# Reading a nanobody interface against a DUF4936 protein

The target is a DUF4936 domain-containing protein from Pseudomonadota, and the binder is a 122-residue nanobody. Every structure and outcome here is computed, and none has been checked by experiment.

Target sequence: MPCSYYIYYRVAPDKVEDCGPKIRELLAAVEKKTGITGRLLRKRGEPLLWMEVYEHVRDEAQFEWEVADIADQLKVKECLEADTTRHVECFETNA

Starting nanobody: QVQLQESGGGLVQAGGSLRLSCAASGTIIRINGLGWYRQAPGKERELVAGIISRGSIYYADSVKGRFTISRDNAKNTVYLQMNSLKPEDTAVYYCAVREPTGRYSVDWDVYWGQGTQVTVSS

Predicted complex (target, then binder):
Amino acid sequence: MPCSYYIYYRVAPDKVEDCGPKIRELLAAVEKKTGITGRLLRKRGEPLLWMEVYEHVRDEAQFEWEVADIADQLKVKECLEADTTRHVECFETNA
Amino acid sequence: QVQLQESGGGLVQAGGSLRLSCAASGTIIRINGLGWYRQAPGKERELVAGIISRGSIYYADSVKGRFTISRDNAKNTVYLQMNSLKPEDTAVYYCAVREPTGRYSVDWDVYWGQGTQVTVSS
């Protein structure tokens, strides 16, 4: 059963302008390597809380390796709130 | 800190085989993910094979059926058996090991080896 990945985190207030382009580049690179088109969302009322959504991932090993590798290459962690990480939840379709 | 030492690269004729090894040493607590990447001159680094802690294995389409990733937990060593080698497999091969940053984090600390050259002549 394919899994959908929901990756969420808080962006440092002074890094918002730097982070947007980095995440858009991350989405593009992930799509190029895995074929999975991602979306970037921002929580209404909490503009520093962002979410990446990647739906129907069949090859979890490829996805997990690639998304982490690309995020590291792009230094995505540098725009996150200090001492935080990108949280992930994986949901499958409820038949 | 994890330190990685690759070995087993070299020059081989097309159709031949090589077995790459990646020995992890130093202060090792737990290896959670194991992968092999390769990079040819002028090309982007690509994931060739990877294992995640849940046991799922990925192989790039270009190597499926020819390459096999495996591990020896007792020796903290990961292997890449490469059979039926082709000139397009020529690249520097890098071992990558990940250490978890948290149970529900998509990010990880990644340790890279120095790389080992594989050259396949026709």
């Amino acid at each position: 059963m394919p899994c959908s990945y929901y990756i969420y985190y808080r962006v440092a207030p002074d890094k918002v302008e730097d982070c947007g382009p980095k995440i858009r580049e991350l989405l593009a690179a992930v799509e190029k390597k895995t074929g999975i088109t991602g979306r970037l969302l921002r929580k209404r009322g909490e503009p520093l809380l962002w979410m990446e959504v990647y739906e129907h991932v069949r090859d979890e090993a490829q996805f997990e390796w690639e998304v982490a590798d690309i995020a590291d290459q792009l230094k995505v962690k540098e725009c996150l709130e200090a001492d935080t990480t990108r949280h992930v939840e994986c949901f499958e379709t409820n038949a | 800190q994890v330190q990685l030492q690759e070995s087993g690269g070299g020059l081989v004729q097309a159709g031949g085989s090589l077995r790459l090894s990646c020995a992890a040493s130093g202060t090792i607590i737990r290896i959670n993910g194991l992968g092999w990447y390769r990079q040819a001159p002028g090309k982007e680094r690509e994931l060739v094979a990877g294992i995640i802690s849940r046991g799922s294995i990925y192989y790039a389409d270009s190597v499926k059926g020819r390459f096999t990733i495996s591990r020896d937990n007792a020796k903290n060593t990961v292997y890449l058996q490469m059979n039926s080698l082709k000139p397009e497999d020529t690249a520097v091969y890098y071992c990558a090991v990940r250490e978890p940053t948290g149970r529900y984090s998509v990010d990880w600390d990644v340790y890279w080896g120095q790389g080992t050259q594989v050259t396949v002549s026709s």

Numbering runs sequentially along each chain, with no antibody scheme. The nanobody starts out lying against a target helix. Its Tyr37, Leu47 and Ala96 surround the target's Trp65, while its Ile52 and Tyr58 cover the start of that helix. Salt bridges link binder Arg45 to target Asp69, and binder Arg54 to target Glu60 and Glu64. The CDR3 loop reaches a neighbouring target strand, making backbone hydrogen bonds with Arg86 and Val88.

Each mutant is compared with the reference, the best design so far. Swapped residues always belong to the binder, and the partners they touch belong to the target.

## 1. Gly35, Gly50 and Tyr58

The first mutant has serine in place of Gly35, tyrosine in place of Gly50 and phenylalanine in place of Tyr58. Both glycines graze Trp65, Gly50 also brushes Ala61, and Tyr58 rests against Asp59, Ala61 and Gln62.

This mutant is predicted to perform far worse than the reference, and it finds no reliable placement on the target. Crowding near Trp65 is plausible, but no single swap can be blamed.

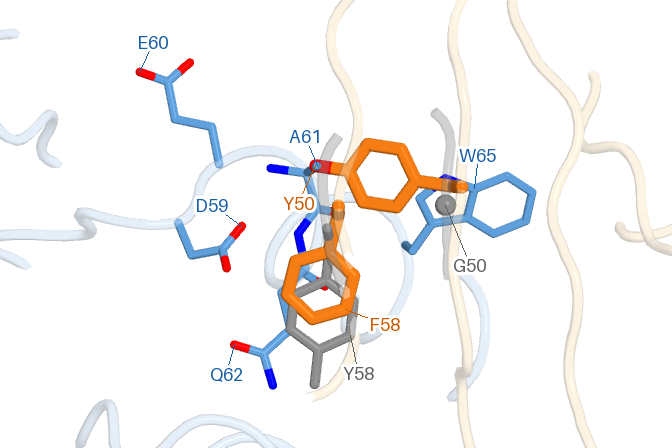
Tyr50 and Phe58 laid onto the earlier pose near target Ala61, Gln62 and Trp65, with old side chains gray, new ones orange and target residues blue. These views use one predicted model apiece and draw its polar contacts as dashes; the discussion ignores those that don't recur across predictions.

## 2. Leu34

Next comes methionine in place of Leu34, a CDR1 residue in faint contact with Trp65.

The swap makes for an essentially unchanged binder in the prediction. Methionine is similarly hydrophobic and just as peripheral, so Leu34 stays.

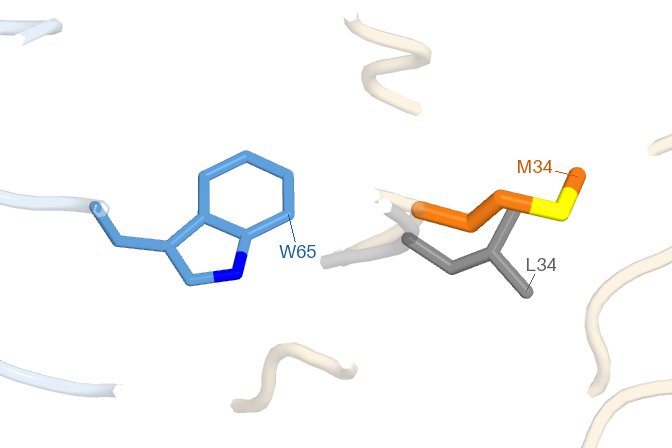
Methionine in place of Leu34, beside target Trp65.

## 3. Gly50

This mutant puts valine in place of Gly50, which lightly touches Ala61 and Trp65.

With valine introduced, predicted affinity holds steady. Val50 leans on Trp65 and binder Tyr58 gains a hydrogen bond to Gln62, but binder Ala96 loses its Trp65 contact. The gains and the loss may cancel, and the glycine is retained.

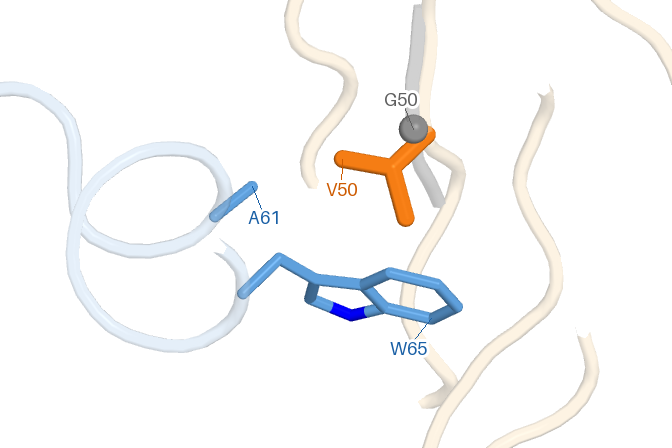
Valine in place of Gly50, with target Ala61 and Trp65.

## 4. Val106

Here CDR3 gets threonine in place of Val106, which sits against Ile7, Arg86 and Val88 and pairs its backbone with Arg86.

Predicted affinity comes out ahead, and this mutant becomes the reference. Thr106 only skims the stretch from Thr85 to Val88, and binder Tyr104 and Ser105 lose their hydrogen bonds there. In exchange, binder Trp108 meets Glu64, Asp107 meets Thr85, and Tyr37 bonds to the backbone of Trp65. Loosening the grip on the strand may let the nanobody settle better on the helix.

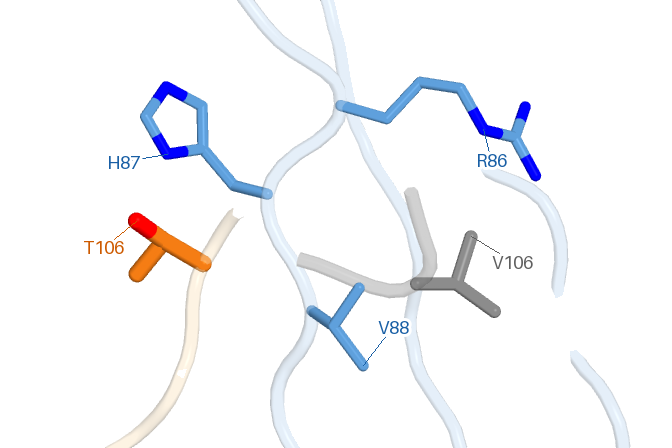
Threonine in place of Val106 near target Arg86, His87 and Val88, with the old binder laid onto the new pose.

## 5. Asn32, Leu34 and Val110

This mutant combines aspartate in place of Asn32, methionine in place of Leu34 and isoleucine in place of Val110. Asn32 has no lasting partner, Leu34 grazes Trp65, and Val110 touches Ala68.

It is predicted to perform on par with the reference, so none of the swaps is kept. Ile110 extends to Trp65 and Asp69, while the other two positions stay marginal. The wider contact brings no net gain in this combination.

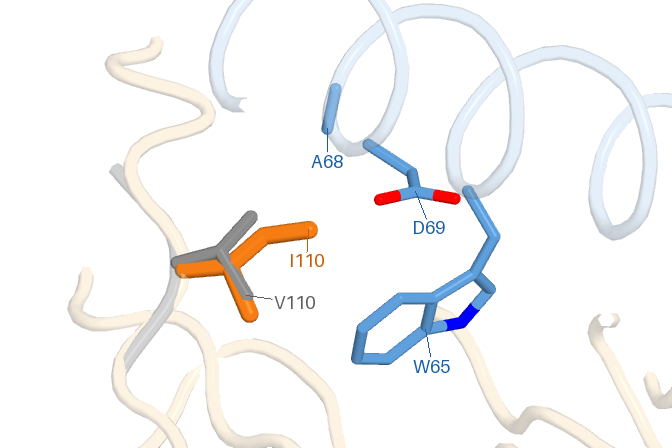
Isoleucine in place of Val110, with target Trp65, Ala68 and Asp69.

## 6. Ile57

Now CDR2 has threonine in place of Ile57, which only brushes Ala61.

The swap makes for a worse predicted binder and is dropped. Threonine brushes Ala61 in the same way, so the contacts do not explain the loss.

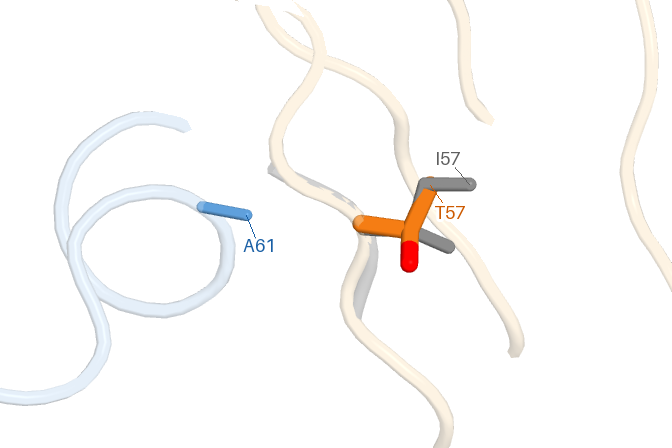
Threonine in place of Ile57, near target Ala61.

## 7. Arg54, Ala96 and Thr106

The swaps are tyrosine in place of Arg54, leucine in place of Ala96 and isoleucine in place of Thr106. Arg54 bridges to Glu60 and Glu64 and hydrogen-bonds to Tyr5. Ala96 touches Trp65, and Thr106 skims the strand.

With these introduced, predicted affinity falls sharply, and the pose shifts. Tyr54 has no steady partner, while Leu96 still meets Trp65. Ile106 restores a valine-like grip on the strand, but binder Tyr37 and Ile51 lose their hydrogen bonds to Trp65. Both the missing positive charge and the altered seating could contribute.

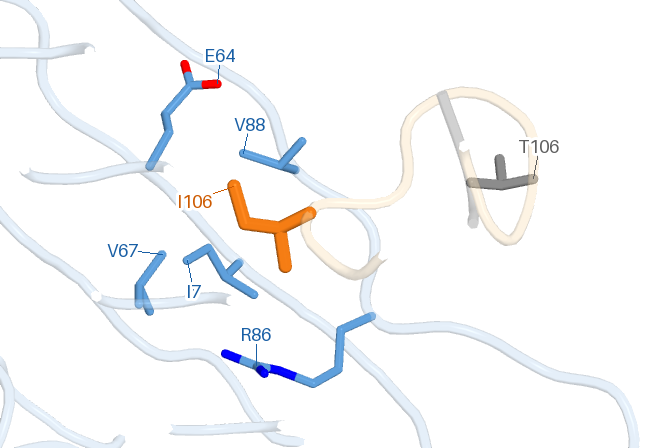
Isoleucine in place of Thr106 near target Ile7, Val67, Arg86 and Val88, with the old binder laid onto the new pose.

## 8. Ala96, Thr106 and Asp107

This mutant carries phenylalanine in place of Ala96, glycine in place of Thr106 and tyrosine in place of Asp107. Ala96 lies against Trp65 and Thr106 lightly meets the strand. Asp107 touches Thr85 and forms a salt bridge with Lys77.

Its predicted affinity comes out far behind, with no dependable binding arrangement. Added bulk beside Trp65, a floppier loop and the removed charge are all possible causes.

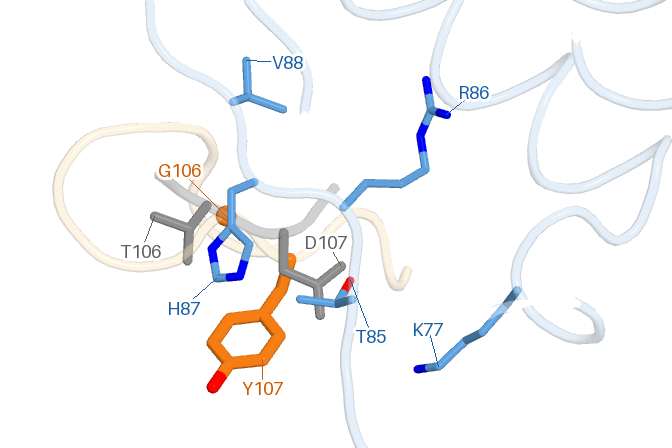
Tyr107 and Gly106 replacing Asp107 and Thr106, with target Lys77 and Thr85 through Val88.

## 9. Ile29, Arg98 and Ser105

Here we have phenylalanine in place of Ile29, leucine in place of Arg98 and glycine in place of Ser105. Ile29 makes no regular contact, Arg98 bridges to Glu64 and lies against Trp65, and Ser105 grazes Val88.

The mutant is predicted to perform better and becomes the reference. Leu98 keeps the Trp65 contact without the salt bridge, while Phe29 and Gly105 have no steady partners. Elsewhere, binder Ser56 and Thr106 bond to the backbones of Ala61 and Val88 respectively, and Thr101 reaches Thr85. Leucine may suit the tryptophan ring and glycine may ease the loop's turn, but neither is tested alone.

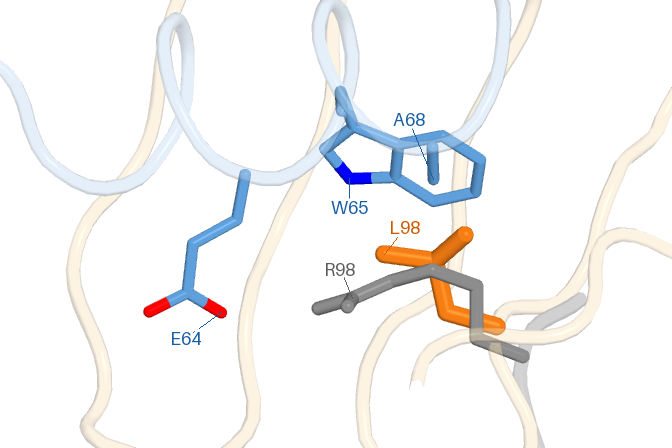
Leucine in place of Arg98, with target Glu64, Trp65 and Ala68.

## 10. Leu34, Asp109 and Val110

This one has methionine in place of Leu34, asparagine in place of Asp109 and isoleucine in place of Val110. Leu34 grazes Trp65, Asp109 forms a salt bridge with Lys77, and Val110 touches Ala68.

Together they make for a better predicted binder, and all three carry forward. Asn109 holds Lys77 through a hydrogen bond, Ile110 spans Trp65, Asp69 and Asp72, and Met34 remains peripheral. Shedding a negative charge near an acidic helix may help. Met34 and Ile110 gave no gain in mutant 5, which hints at Asn109, although the surrounding sequence differed.

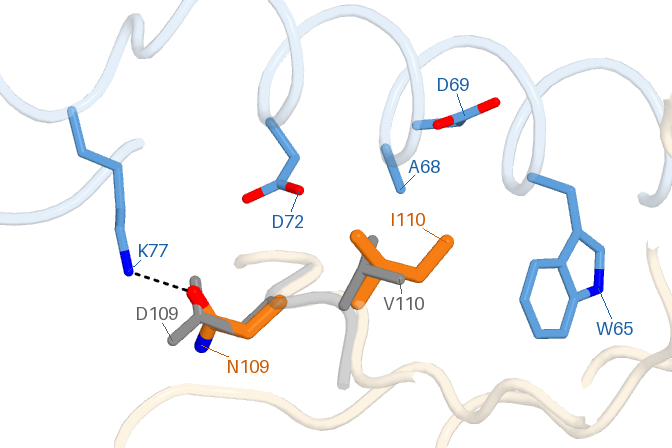
Ile110 and Asn109 replacing Val110 and Asp109, with target Trp65, Asp69, Asp72 and Lys77.

## 11. Gly35, Gly50 and Ile51

The swaps are glutamate in place of Gly35, aspartate in place of Gly50 and valine in place of Ile51. Both glycines lie just within reach of Trp65, and the backbone of Ile51 hydrogen-bonds to it.

With these introduced, predicted affinity drops steeply, and no trustworthy pose emerges. Two new carboxylates would probably be costly to bury beside a tryptophan flanked by the target's own Glu64 and Glu66.

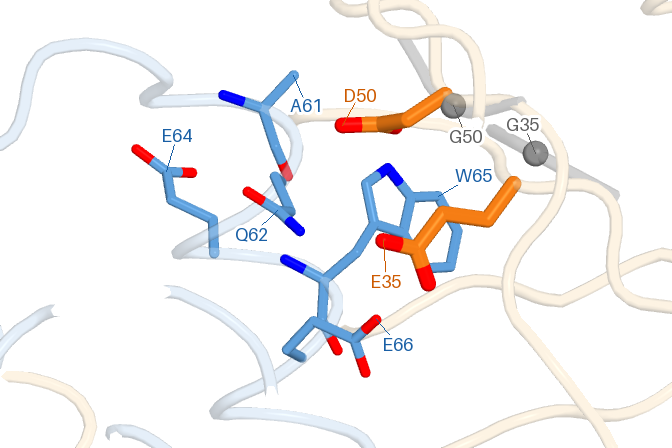
Asp50 and Glu35 laid onto the earlier pose, near target Ala61, Glu64, Trp65 and Glu66.

## 12. Ser56

This mutant has histidine in place of Ser56, which hydrogen-bonds to the backbone of Ala61.

Predicted affinity comes out even. His56 gives up that bond and rests against Glu60, apparently a fair trade. The reference keeps its serine.

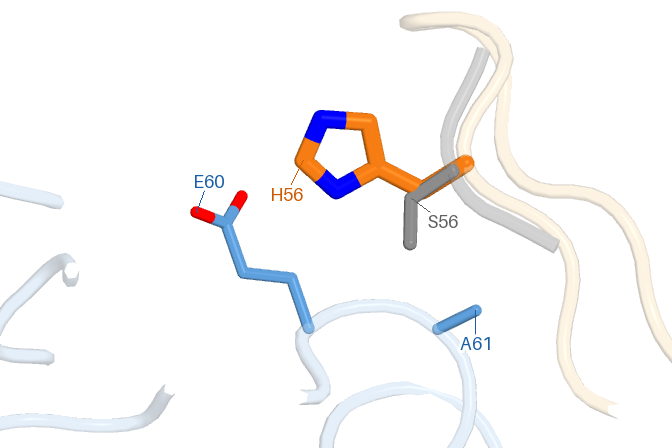
Histidine in place of Ser56, with target Glu60 and Ala61.

## 13. Tyr58, Asn109 and Ile110

Next come valine in place of Tyr58, glycine in place of Asn109 and valine in place of Ile110. Tyr58 covers Ala61 and Gln62, Asn109 bonds to Lys77, and Ile110 spans Trp65, Asp69 and Asp72.

The mutant is predicted to perform far worse. Val58 keeps the same partners, but Gly109 lets go of Lys77 and Val110 retreats to Ala68. Binder Leu47 also loses Glu66, and Ser56 loses its hydrogen bond. Smaller side chains probably thin the interface at both ends of the helix.

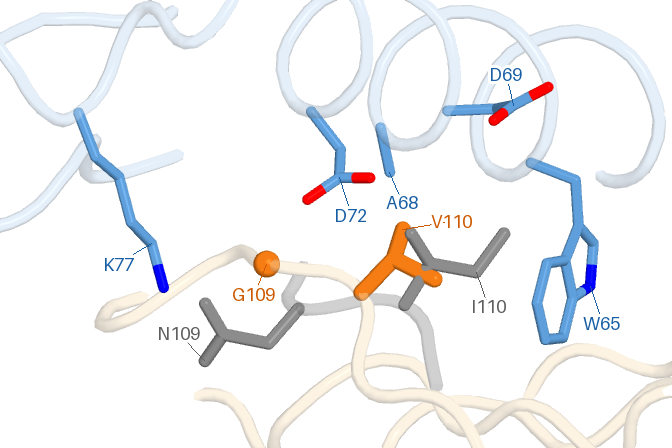
Val110 and Gly109 replacing Ile110 and Asn109, with target Trp65, Ala68, Asp69 and Lys77.

## 14. Trp108, Asn109 and Ile110

This mutant puts leucine in place of Trp108, arginine in place of Asn109 and methionine in place of Ile110. Trp108 nestles between helix and strands, among Tyr5, Ile7, Phe63, Glu64, Val67, Ala68 and Val88. Asn109 bonds to Lys77, and Ile110 lies along the helix.

The swaps make for a much worse predicted binder. Leu108 reaches only Glu64, Ala68 and Val88, and Arg109 brings a positive charge close to Lys77. Met110 stays on the helix, but binder Thr101 and Thr106 lose their respective links to Thr85 and the Val88 backbone. An underfilled pocket and charge repulsion are both likely costs.

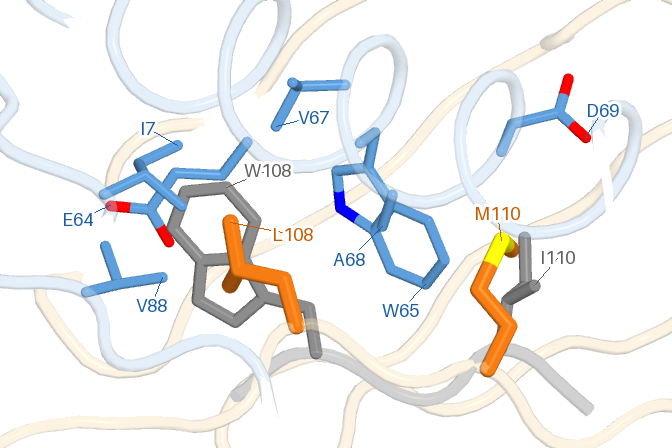
Leu108 and Met110 replacing Trp108 and Ile110, with target Ile7, Trp65, Val67, Ala68 and Val88.

## 15. Gly50, Ser56 and Asn109

Here the binder has phenylalanine in place of Gly50, glycine in place of Ser56 and tyrosine in place of Asn109. Gly50 grazes Ala61 and Trp65, Ser56 bonds to the Ala61 backbone, and Asn109 bonds to Lys77.

With these introduced, predicted affinity falls a long way. Phe50 presses against Ala61, Gln62 and Trp65, while binder Leu47 and Ile51 lose their hold on Trp65. Gly56 and Tyr109 both forfeit hydrogen bonds. Despite a new salt bridge from binder Arg45 to Asp72, the ring at position 50 may displace more than it supplies.

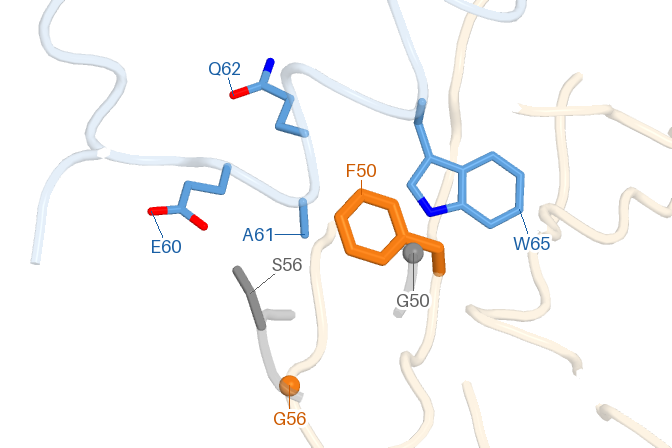
Phe50 and Gly56 replacing Gly50 and Ser56, with target Glu60, Ala61, Gln62 and Trp65.

## 16. Ile51, Tyr58 and Thr101

The swaps are leucine in place of Ile51, arginine in place of Tyr58 and glutamine in place of Thr101. Ile51 bonds to Trp65 through its backbone, Tyr58 covers Ala61 and Gln62, and Thr101 touches Thr85.

Predicted affinity comes out far behind the reference. Leu51 preserves the backbone bond, and Arg58 keeps both partners while adding a salt bridge to Asp59. Gln101 loses Thr85, and binder Leu47 loses Glu66. These modest changes do not fully explain so large a drop.

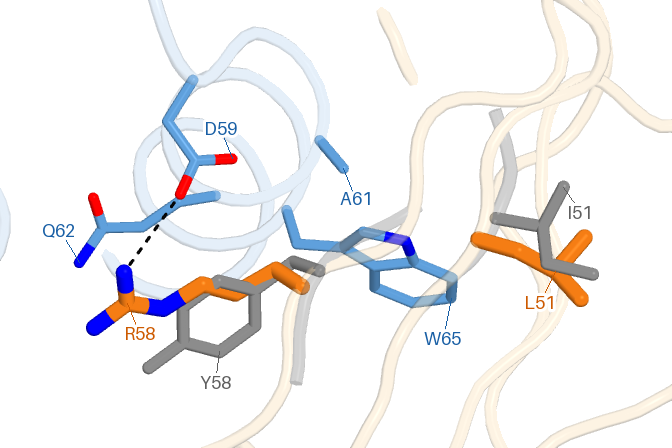
Arg58 and Leu51 replacing Tyr58 and Ile51, with target Asp59, Ala61, Gln62 and Trp65.

## What this target wants

The best design is mutant 10, which carries Phe29, Met34, Leu98, Gly105, Thr106, Asn109 and Ile110. It is predicted to bind far better than the start, with a confidently modelled interface.

Final nanobody: QVQLQESGGGLVQAGGSLRLSCAASGTIFRINGMGWYRQAPGKERELVAGIISRGSIYYADSVKGRFTISRDNAKNTVYLQMNSLKPEDTAVYYCAVLEPTGRYGTDWNIYWGQGTQVTVSS

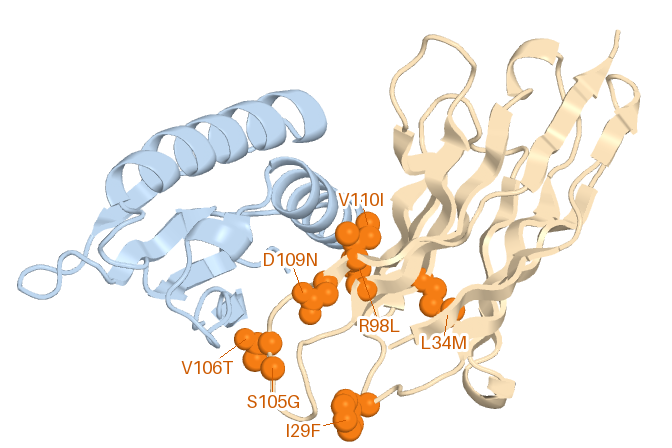
The final complex, with the target pale blue, the binder pale orange and side chains that differ from the start shown as orange spheres.

The predictions favor a largely hydrophobic cradle for the target's Trp65, built from binder Tyr37, Leu47, Ala96, Leu98 and Ile110 and secured by hydrogen bonds from Tyr37 and the Ile51 backbone. They also favor a large aromatic, binder Trp108, between the target's helix and strands. At binder position 106, threonine does better than valine, the only gain traced to a single swap.

Around that core, the favored design sets binder Arg54 against target Glu60 and Glu64, and binder Arg45 against target Asp69. A neutral, polar Asn109 meets the target's Lys77, and binder Tyr58 covers target Ala61 and Gln62.

The predictions favor keeping binder positions 35, 50 and 96 small, although valine is tolerated at 50. They argue against aromatic or acidic additions there, a positive charge facing target Lys77, and shrinking binder Trp108, with the caveat that these warnings all come from combined swaps. Threonine at binder position 57 is disfavored even on its own.